Side-chain replacements in a minibinder against an ABC transporter domain-containing protein

The surface covered by the binder is largely helical, with hydrophobic side chains bordered by polar and charged ones and by stretches of loop. It belongs to an ABC transporter domain-containing protein from unclassified Elusimicrobiota, and the sequence may represent only one domain. All structures and outcomes here are computed rather than measured, with each verdict resting on a predicted interface.

Target sequence: MSSYLSIFEDGFLVHSAGFKINNNAFLFIGKSGKGKSTIIKSLLERYSPPNNTLSGSILSDELVIIKKGGKDFYAYGTPFSGEFFQIAKNYSAKTGKVFFLHKSPKSQIKSIKDSNKVINLLLQNVVCCSKDKNLIERLIANIHGFSRAVEFYEFHWNIRDKKSLDKLFE

Starting binder, 74 residues: MLGLFEGMSREEIEENGAIMAGSLIRYYARKSLGESEEEADRRAAEREARMESMTAEEAAEEVRRLFIETFKEL

Structure prediction before any mutation:
Amino acid sequence: MSSYLSIFEDGFLVHSAGFKINNNAFLFIGKSGKGKSTIIKSLLERYSPPNNTLSGSILSDELVIIKKGGKDFYAYGTPFSGEFFQIAKNYSAKTGKVFFLHKSPKSQIKSIKDSNKVINLLLQNVVCCSKDKNLIERLIANIHGFSRAVEFYEFHWNIRDKKSLDKLFE
Amino acid sequence: MLGLFEGMSREEIEENGAIMAGSLIRYYARKSLGESEEEADRRAAEREARMESMTAEEAAEEVRRLFIETFKEL
């Protein structure tokens, strides 16, 4: 955990699973019980040979670090991104799409057009570890930039509906 | 409750909430209004002072409201 403090100077921590595919990170934001571990395992199973020629990898199933890099925001898996960021490049990627995950009997993906809703959902899942005013100002700026830089969706997912996972990457 | 306050006591939420509220006001003043550092600091201090009477629940809600309002304006 101590190595994560240097990342918090220009990044922030979010309750999320992360899946890397096509050189992009796809994030599934939610606290415990939202299905993060299940969706990540299902994605790995579905996007691995021989089931699929397109292959992906896990960034994290619990906690992801988001850090600005140029105009983009990059997602880093934990615990590897904290201590091993410089040597674990395969454990990070540019953020492509972000899904607020909900368990449901019927799978549905809906784009979120309401910025207030995006901010409210992010604030429920973003974690602050500092009382330093300068770091808090950087955190505020990074949350603001992230909220405007990527596409946000609500994903209601039936864990038995593996085919719906293909729609996440369309 | 905001994930921003995860793991904090009620007293810590009151303290951190004031700092965050002030920081949001400063962010808005600098980014949207183009104010000097001194002007932004004054606005932040005024908000922090108004937070002193708030409970943890009130402070957390004020911070959430300020995030929404500040980002909507930018």

The binder meets the target through its N-terminal loop, its first and third helices and its C-terminus. Each round makes replacements in the incumbent, the best binder so far, and compares the variant with it.

The first round puts lysine in place of Gly3 and aspartate in place of Tyr27, and the calculation strongly disfavors the pair. In the incumbent, Gly3 forms a backbone hydrogen bond with target Leu123, while Tyr27 lies against target Ile140 and Ala141 and hydrogen-bonds to target His144. The variant has no reliable pose. Losing glycine's flexibility or bringing a charge to a hydrophobic patch could each be responsible.

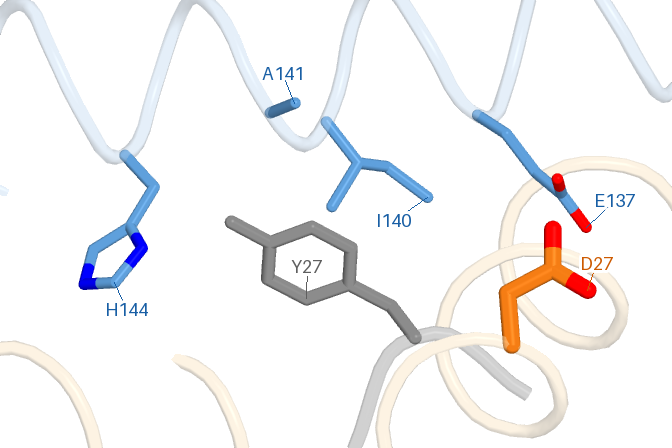
Aspartate in place of Tyr27, overlaid on the earlier pose near target Ile140, Ala141 and His144, with the old side chain gray, the new one orange and target residues blue. In every panel, a dashed line is a polar contact in that particular model; the discussion ignores those that don't recur across predictions.

With arginine in place of Glu6 and leucine in place of Phe67, the modelled interaction gets much weaker. Glu6 hydrogen-bonds to target His15, and Phe67 rests on target Leu123, Ile140 and Ile143. The variant cannot be placed with confidence, perhaps because one change reverses a charge and the other shrinks a central hydrophobic contact.

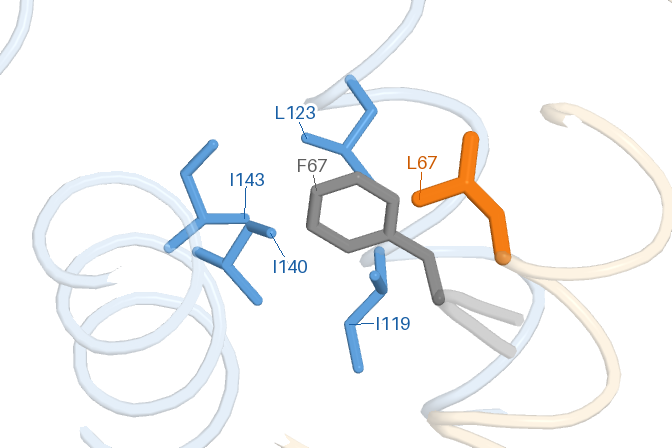
Leucine in place of Phe67, with target Ile119, Leu123, Ile140 and Ile143.

Glutamate in place of Gly3, with valine in place of Arg64, is predicted to impair binding severely. The pose is again uncertain. Valine cannot make the hydrogen bond from Arg64 to target Asn120, and the loop may have little tolerance for a long side chain at position 3.

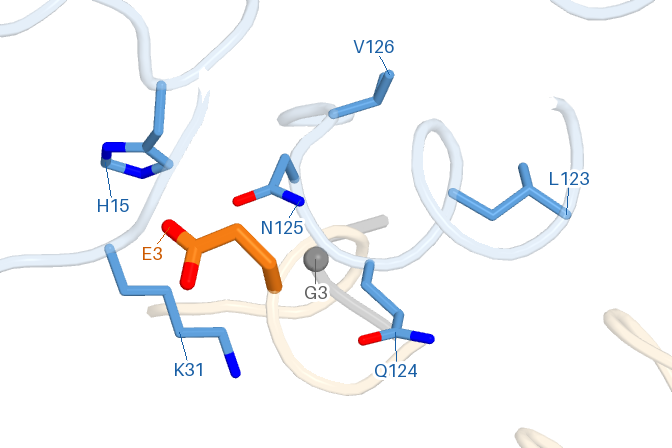
Glutamate in place of Gly3, with target Leu123, Gln124, Asn125 and Val126.

Next come leucine in place of Ile19 and valine in place of Leu24, which the calculation disfavors. Both keep their target partners: Lys133 and Ile136 for position 19, which also gains Lys131, and Ile140 for position 24. Binder Met20 now reaches Ile140 too, but binder Glu15 loses its salt bridge to target Lys131, which may contribute to the decline.

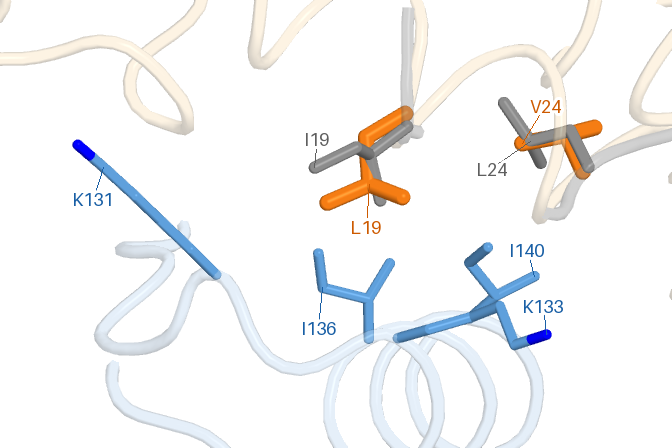
Leucine in place of Ile19 and valine in place of Leu24, with target Lys131, Lys133, Ile136 and Ile140.

Tryptophan in place of Glu6 and arginine in place of Glu12 greatly weaken the modelled interaction, leaving no dependable pose. Glu12 only grazes target Lys131, whereas Glu6 has the hydrogen bond to target His15. Both acidic groups disappear, and losing that bond is one plausible cause.

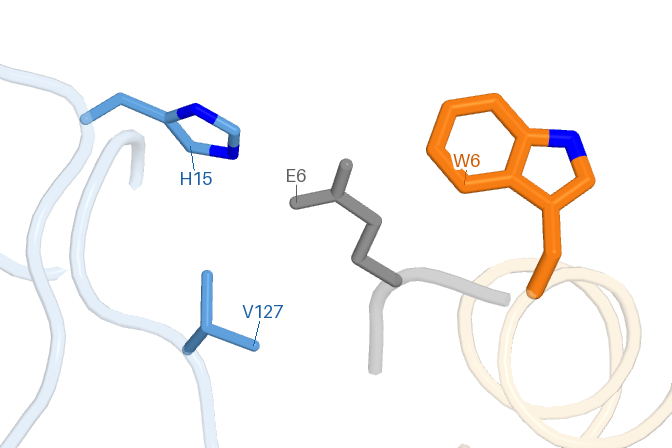
Tryptophan in place of Glu6, overlaid on the earlier pose beside target His15 and Val127.

The following round, glutamine in place of Leu24 and methionine in place of Leu74, is heavily disfavored by the calculation. The leucines contact target Ile140 and His144, respectively, and the variant's position is unresolved. Methionine stays hydrophobic, so the polar amide facing Ile140 is the likelier liability.

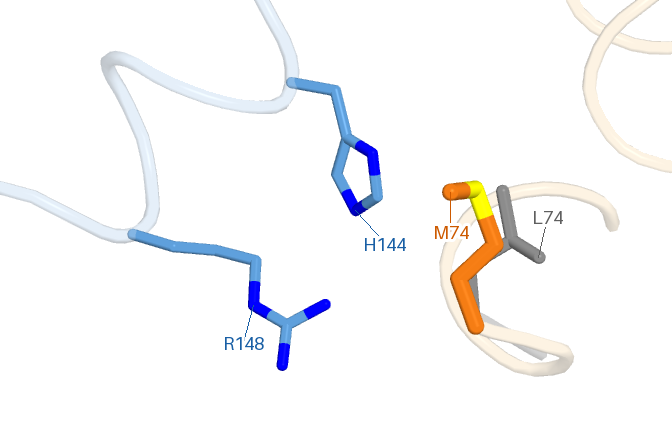
Methionine in place of Leu74, overlaid on the earlier pose beside target His144 and Arg148.

With tyrosine in place of both Ser23 and Leu74, predicted binding falls sharply and no trustworthy pose emerges. Ser23 sits just at the edge of contact with target Lys133, Ile136, Glu137 and Ile140. A large ring may not fit there, although the altered contact with target His144 at position 74 could also matter.

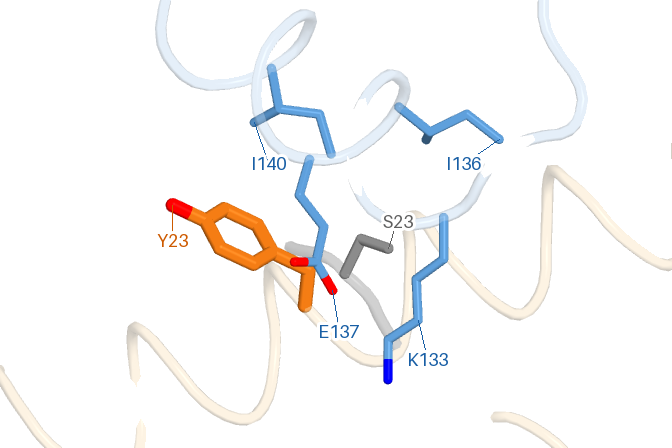
Tyrosine in place of Ser23, with target Lys133, Ile136, Glu137 and Ile140.

Serine in place of Ile19, with arginine in place of Lys72, makes the modelled interaction far weaker. The short serine loses target Ile136 and scarcely reaches Lys133, while position 72 remains marginal to target Asn116. Elsewhere, binder Ile68 gains target Asn120 and binder Tyr27 stops packing against target His144. Position 19 appears to need a side chain with more reach.

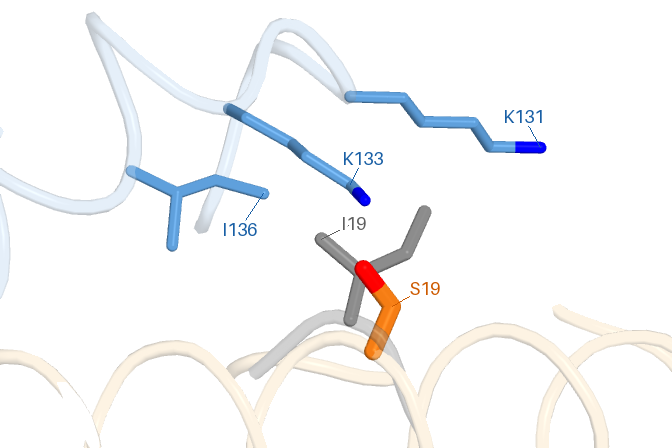
Serine in place of Ile19, with target Lys131, Lys133 and Ile136.

The calculation disfavors isoleucine in place of Leu4 combined with tryptophan in place of Tyr27. Isoleucine keeps the backbone hydrogen bond to target Val126 and the packing on Val126 and Cys128, but loses Leu123. Tryptophan covers the same target residues as tyrosine without the hydrogen bond to His144, and binder Met20 shifts from target Cys128 to Ile140. Similar chemistry thus need not preserve the same contacts.

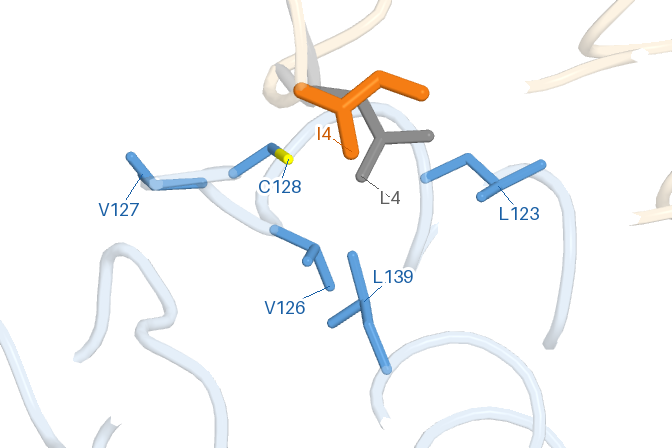
Isoleucine in place of Leu4, with target Leu123, Val126, Cys128 and Leu139.

Tyrosine in place of Leu2 and aspartate in place of Ser23 are predicted to impair binding greatly, and the pose is in doubt. The former enlarges a side chain resting on target Leu123. The latter probably sets a carboxylate near target Glu137 and the hydrophobic Ile136 and Ile140, an unpromising environment for a negative charge.

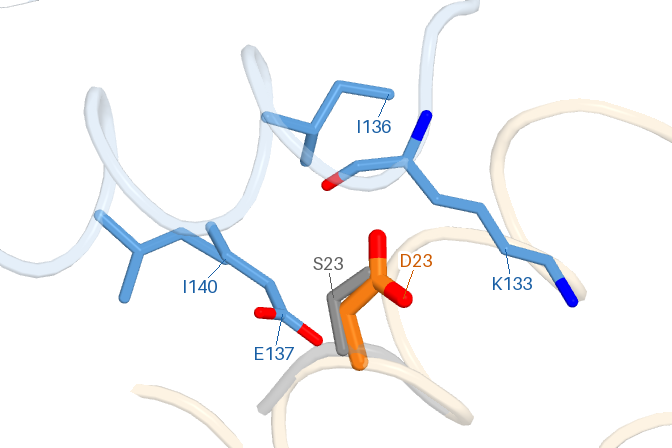
Aspartate in place of Ser23, with target Lys133, Ile136, Glu137 and Ile140.

With isoleucine in place of Leu2 and leucine in place of Phe71, the modelled interaction gets weaker. Ile2 hardly meets target Leu123, and Leu71 retains target Ile119 and His144 but falls short of Ile140 and Ile143. Binder Ile68 picks up target Asn120, apparently too little to offset the lost hydrophobic packing.

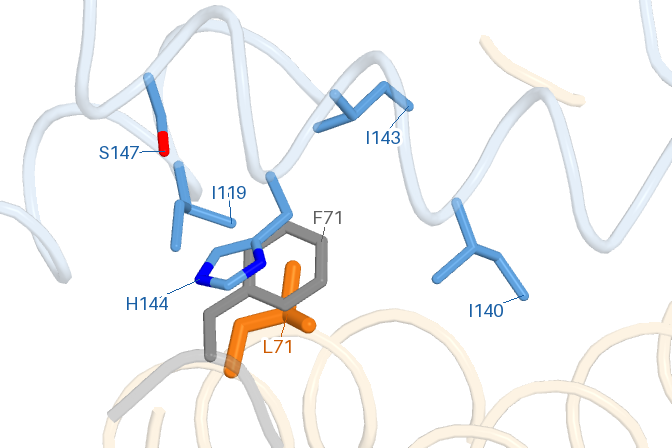
Leucine in place of Phe71, with target Ile119, Ile140, Ile143 and His144.

Glutamine in place of Asn16, with alanine in place of Ser23, is favored by the calculation. Asn16 lies against target Lys131, whereas the longer glutamine hydrogen-bonds to the backbone of target Ser130. Alanine lightly brushes target Ile136 and Ile140, where a methyl group may suit better than a hydroxyl. Binder Gly3 gains a backbone hydrogen bond to target Gln124, though binder Tyr27 loses its packing on target His144. Credit cannot be divided, and both replacements pass into the new incumbent.

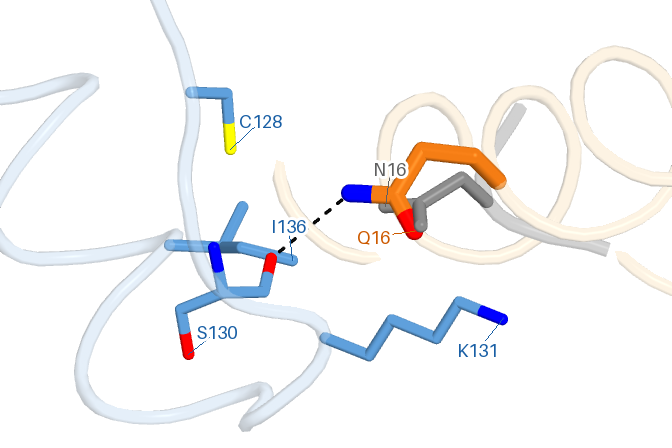
Glutamine in place of Asn16, with target Cys128, Ser130, Lys131 and Ile136.

Arginine in place of Leu24 and tyrosine in place of Phe67 weaken the modelled interaction drastically. No credible pose remains. Both original residues contact target Ile140, and adding a charge and a hydroxyl to this hydrophobic center probably buries polar groups without partners.

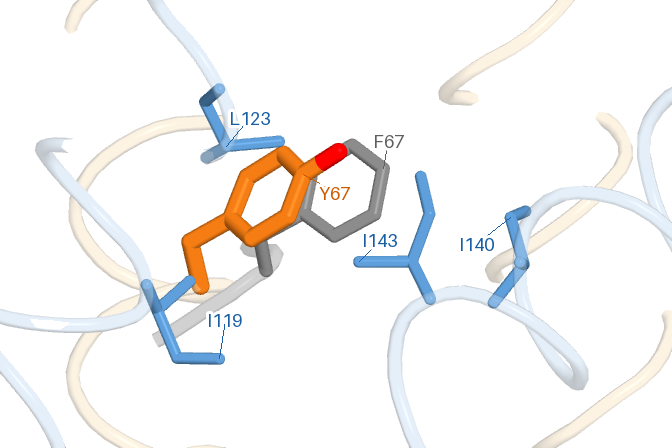
Tyrosine in place of Phe67, overlaid on the earlier pose near target Ile119, Leu123, Ile140 and Ile143.

Arginine in place of Ile19, with glutamine in place of Ala60, is predicted to improve binding. In this incumbent Ile19 makes only glancing contacts, but arginine packs against target Lys131 and Ile136. Its long aliphatic stem may outweigh the repulsion from the nearby lysine. Position 60 has no stable target contact before or after, although an indirect contribution is possible. Both replacements are carried forward.

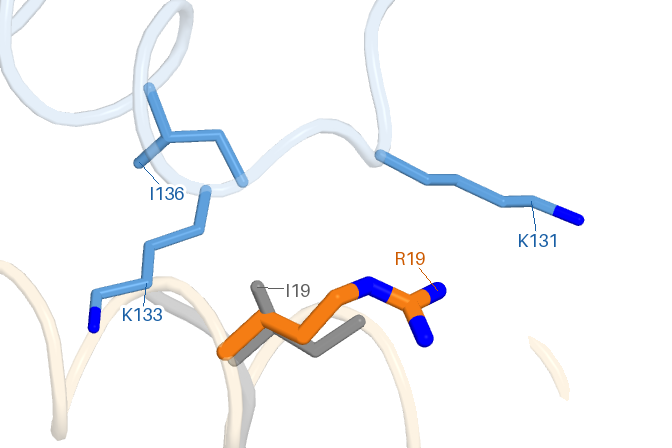
Arginine in place of Ile19, with target Lys131, Lys133 and Ile136.

The calculation strongly disfavors glycine in place of Ala21 together with arginine in place of Ala44, and cannot settle on a pose. Neither alanine steadily touches the target, so contacts offer no explanation. Glycine may destabilize the first helix, or arginine may disturb the binder's own packing.

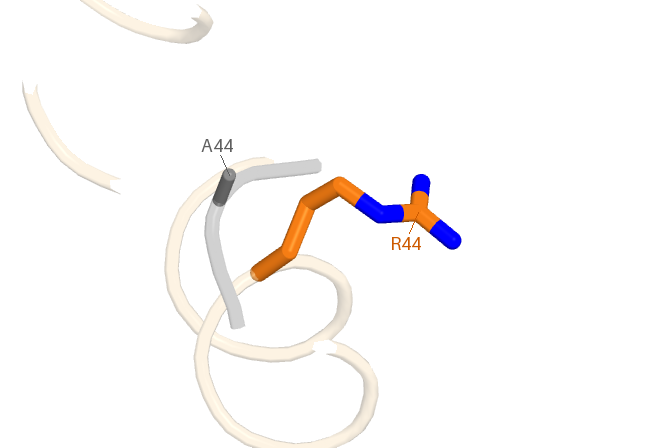
Arginine in place of Ala44, overlaid on the earlier pose, with no target residue near enough to draw.

Aspartate in place of Glu6 and lysine in place of Arg26 leave predicted binding about the same. Asp6 keeps the hydrogen bond to target His15 and adds a salt bridge to target Lys31. Lys26 preserves the salt bridge to target Glu137 and also packs against it. Conserving the charges seems sufficient, but the added contacts bring no clear gain, and the incumbent stays.

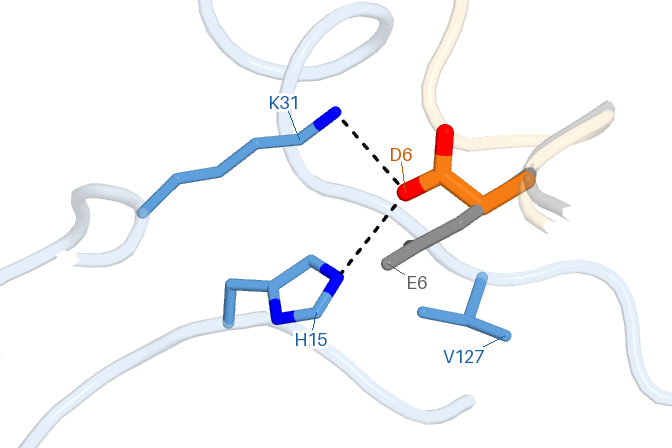
Aspartate in place of Glu6, with target His15, Lys31 and Val127.

Arginine in place of Ala44 returns, now with asparagine in place of Lys72, and the modelled interaction gets far weaker, with no secure pose. The slight contact between Lys72 and target Asn116 hardly accounts for this. Suspicion falls on Arg44, which this variant shares with the glycine variant.

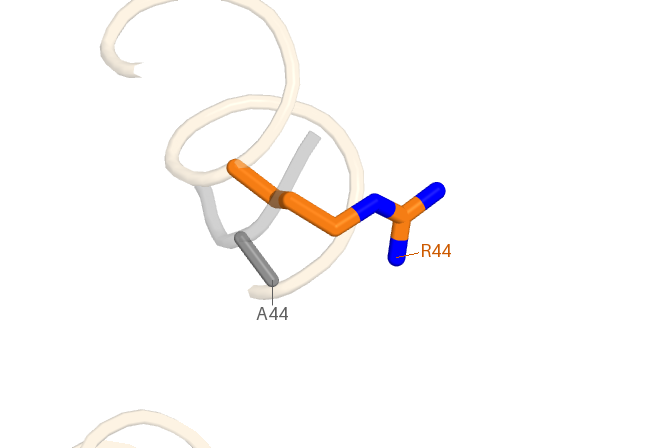
Arginine in place of Ala44, laid onto the earlier pose, with no target residue close enough to appear.

Phenylalanine in place of Met54, with asparagine in place of Lys72, makes little difference to the calculation, so neither is retained. Position 54 stays out of steady contact, and Asn72 gains a hydrogen bond to target Asn116. That Asn72 is tolerated here further suggests that Arg44 is the harmful partner in the preceding round.

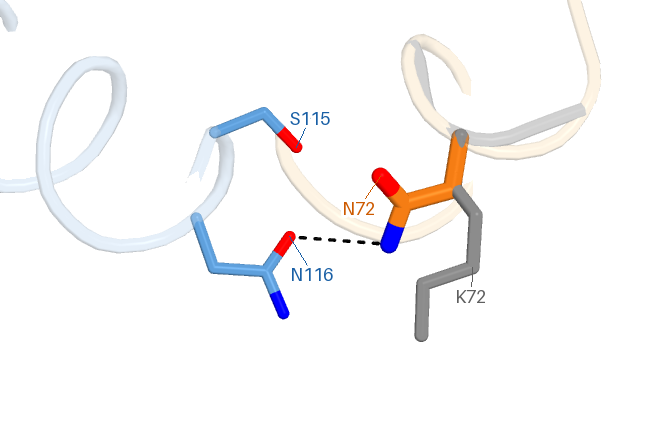
Asparagine in place of Lys72, with target Ser115 and Asn116.

The best design overall carries Gln16, Arg19, Ala23 and Gln60. It is predicted to bind far better than the starting binder, and its interface is modelled with confidence.

Final binder: MLGLFEGMSREEIEEQGARMAGALIRYYARKSLGESEEEADRRAAEREARMESMTAEEAQEEVRRLFIETFKEL

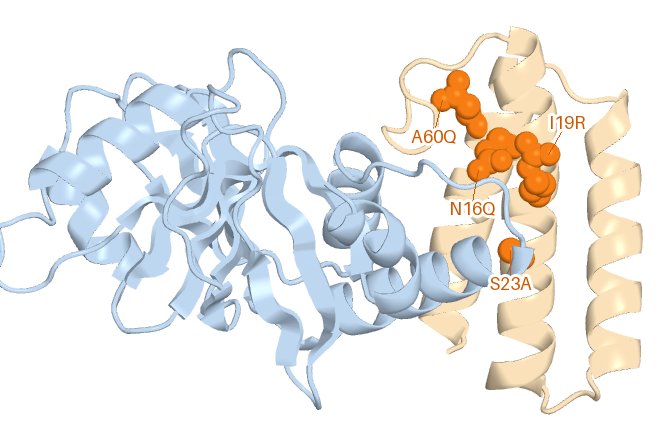
The whole final complex, with the target pale blue, the binder pale orange and the side chains that differ from the start as orange spheres.

Because the replacements come in pairs, lessons about single positions remain inferences. The predictions favor hydrophobic cover for target Ile119, Leu123, Ile140 and Ile143, supplied by binder Phe67, Phe71, Leu24 and Ile68. They also favor binder Tyr27, whose ring packs while its hydroxyl can reach target His144, with binder Leu74 alongside. In the binder's N-terminal loop, Leu2, Gly3 and Leu4 combine packing with backbone hydrogen bonds to target Leu123 and Val126.

Around this center, the predictions favor an acid at binder position 6 for target His15, a base at 26 for target Glu137, and Arg64 for target Asn120. The preferred first helix has glutamine at 16 reaching the target backbone, a long arginine at 19 and a small, uncharged alanine at 23. They argue against smaller or more polar side chains over the hydrophobic center, bulk or charge at 3 and 23, and glycine at 21 or arginine at 44, even though those last positions make no steady contact with the target.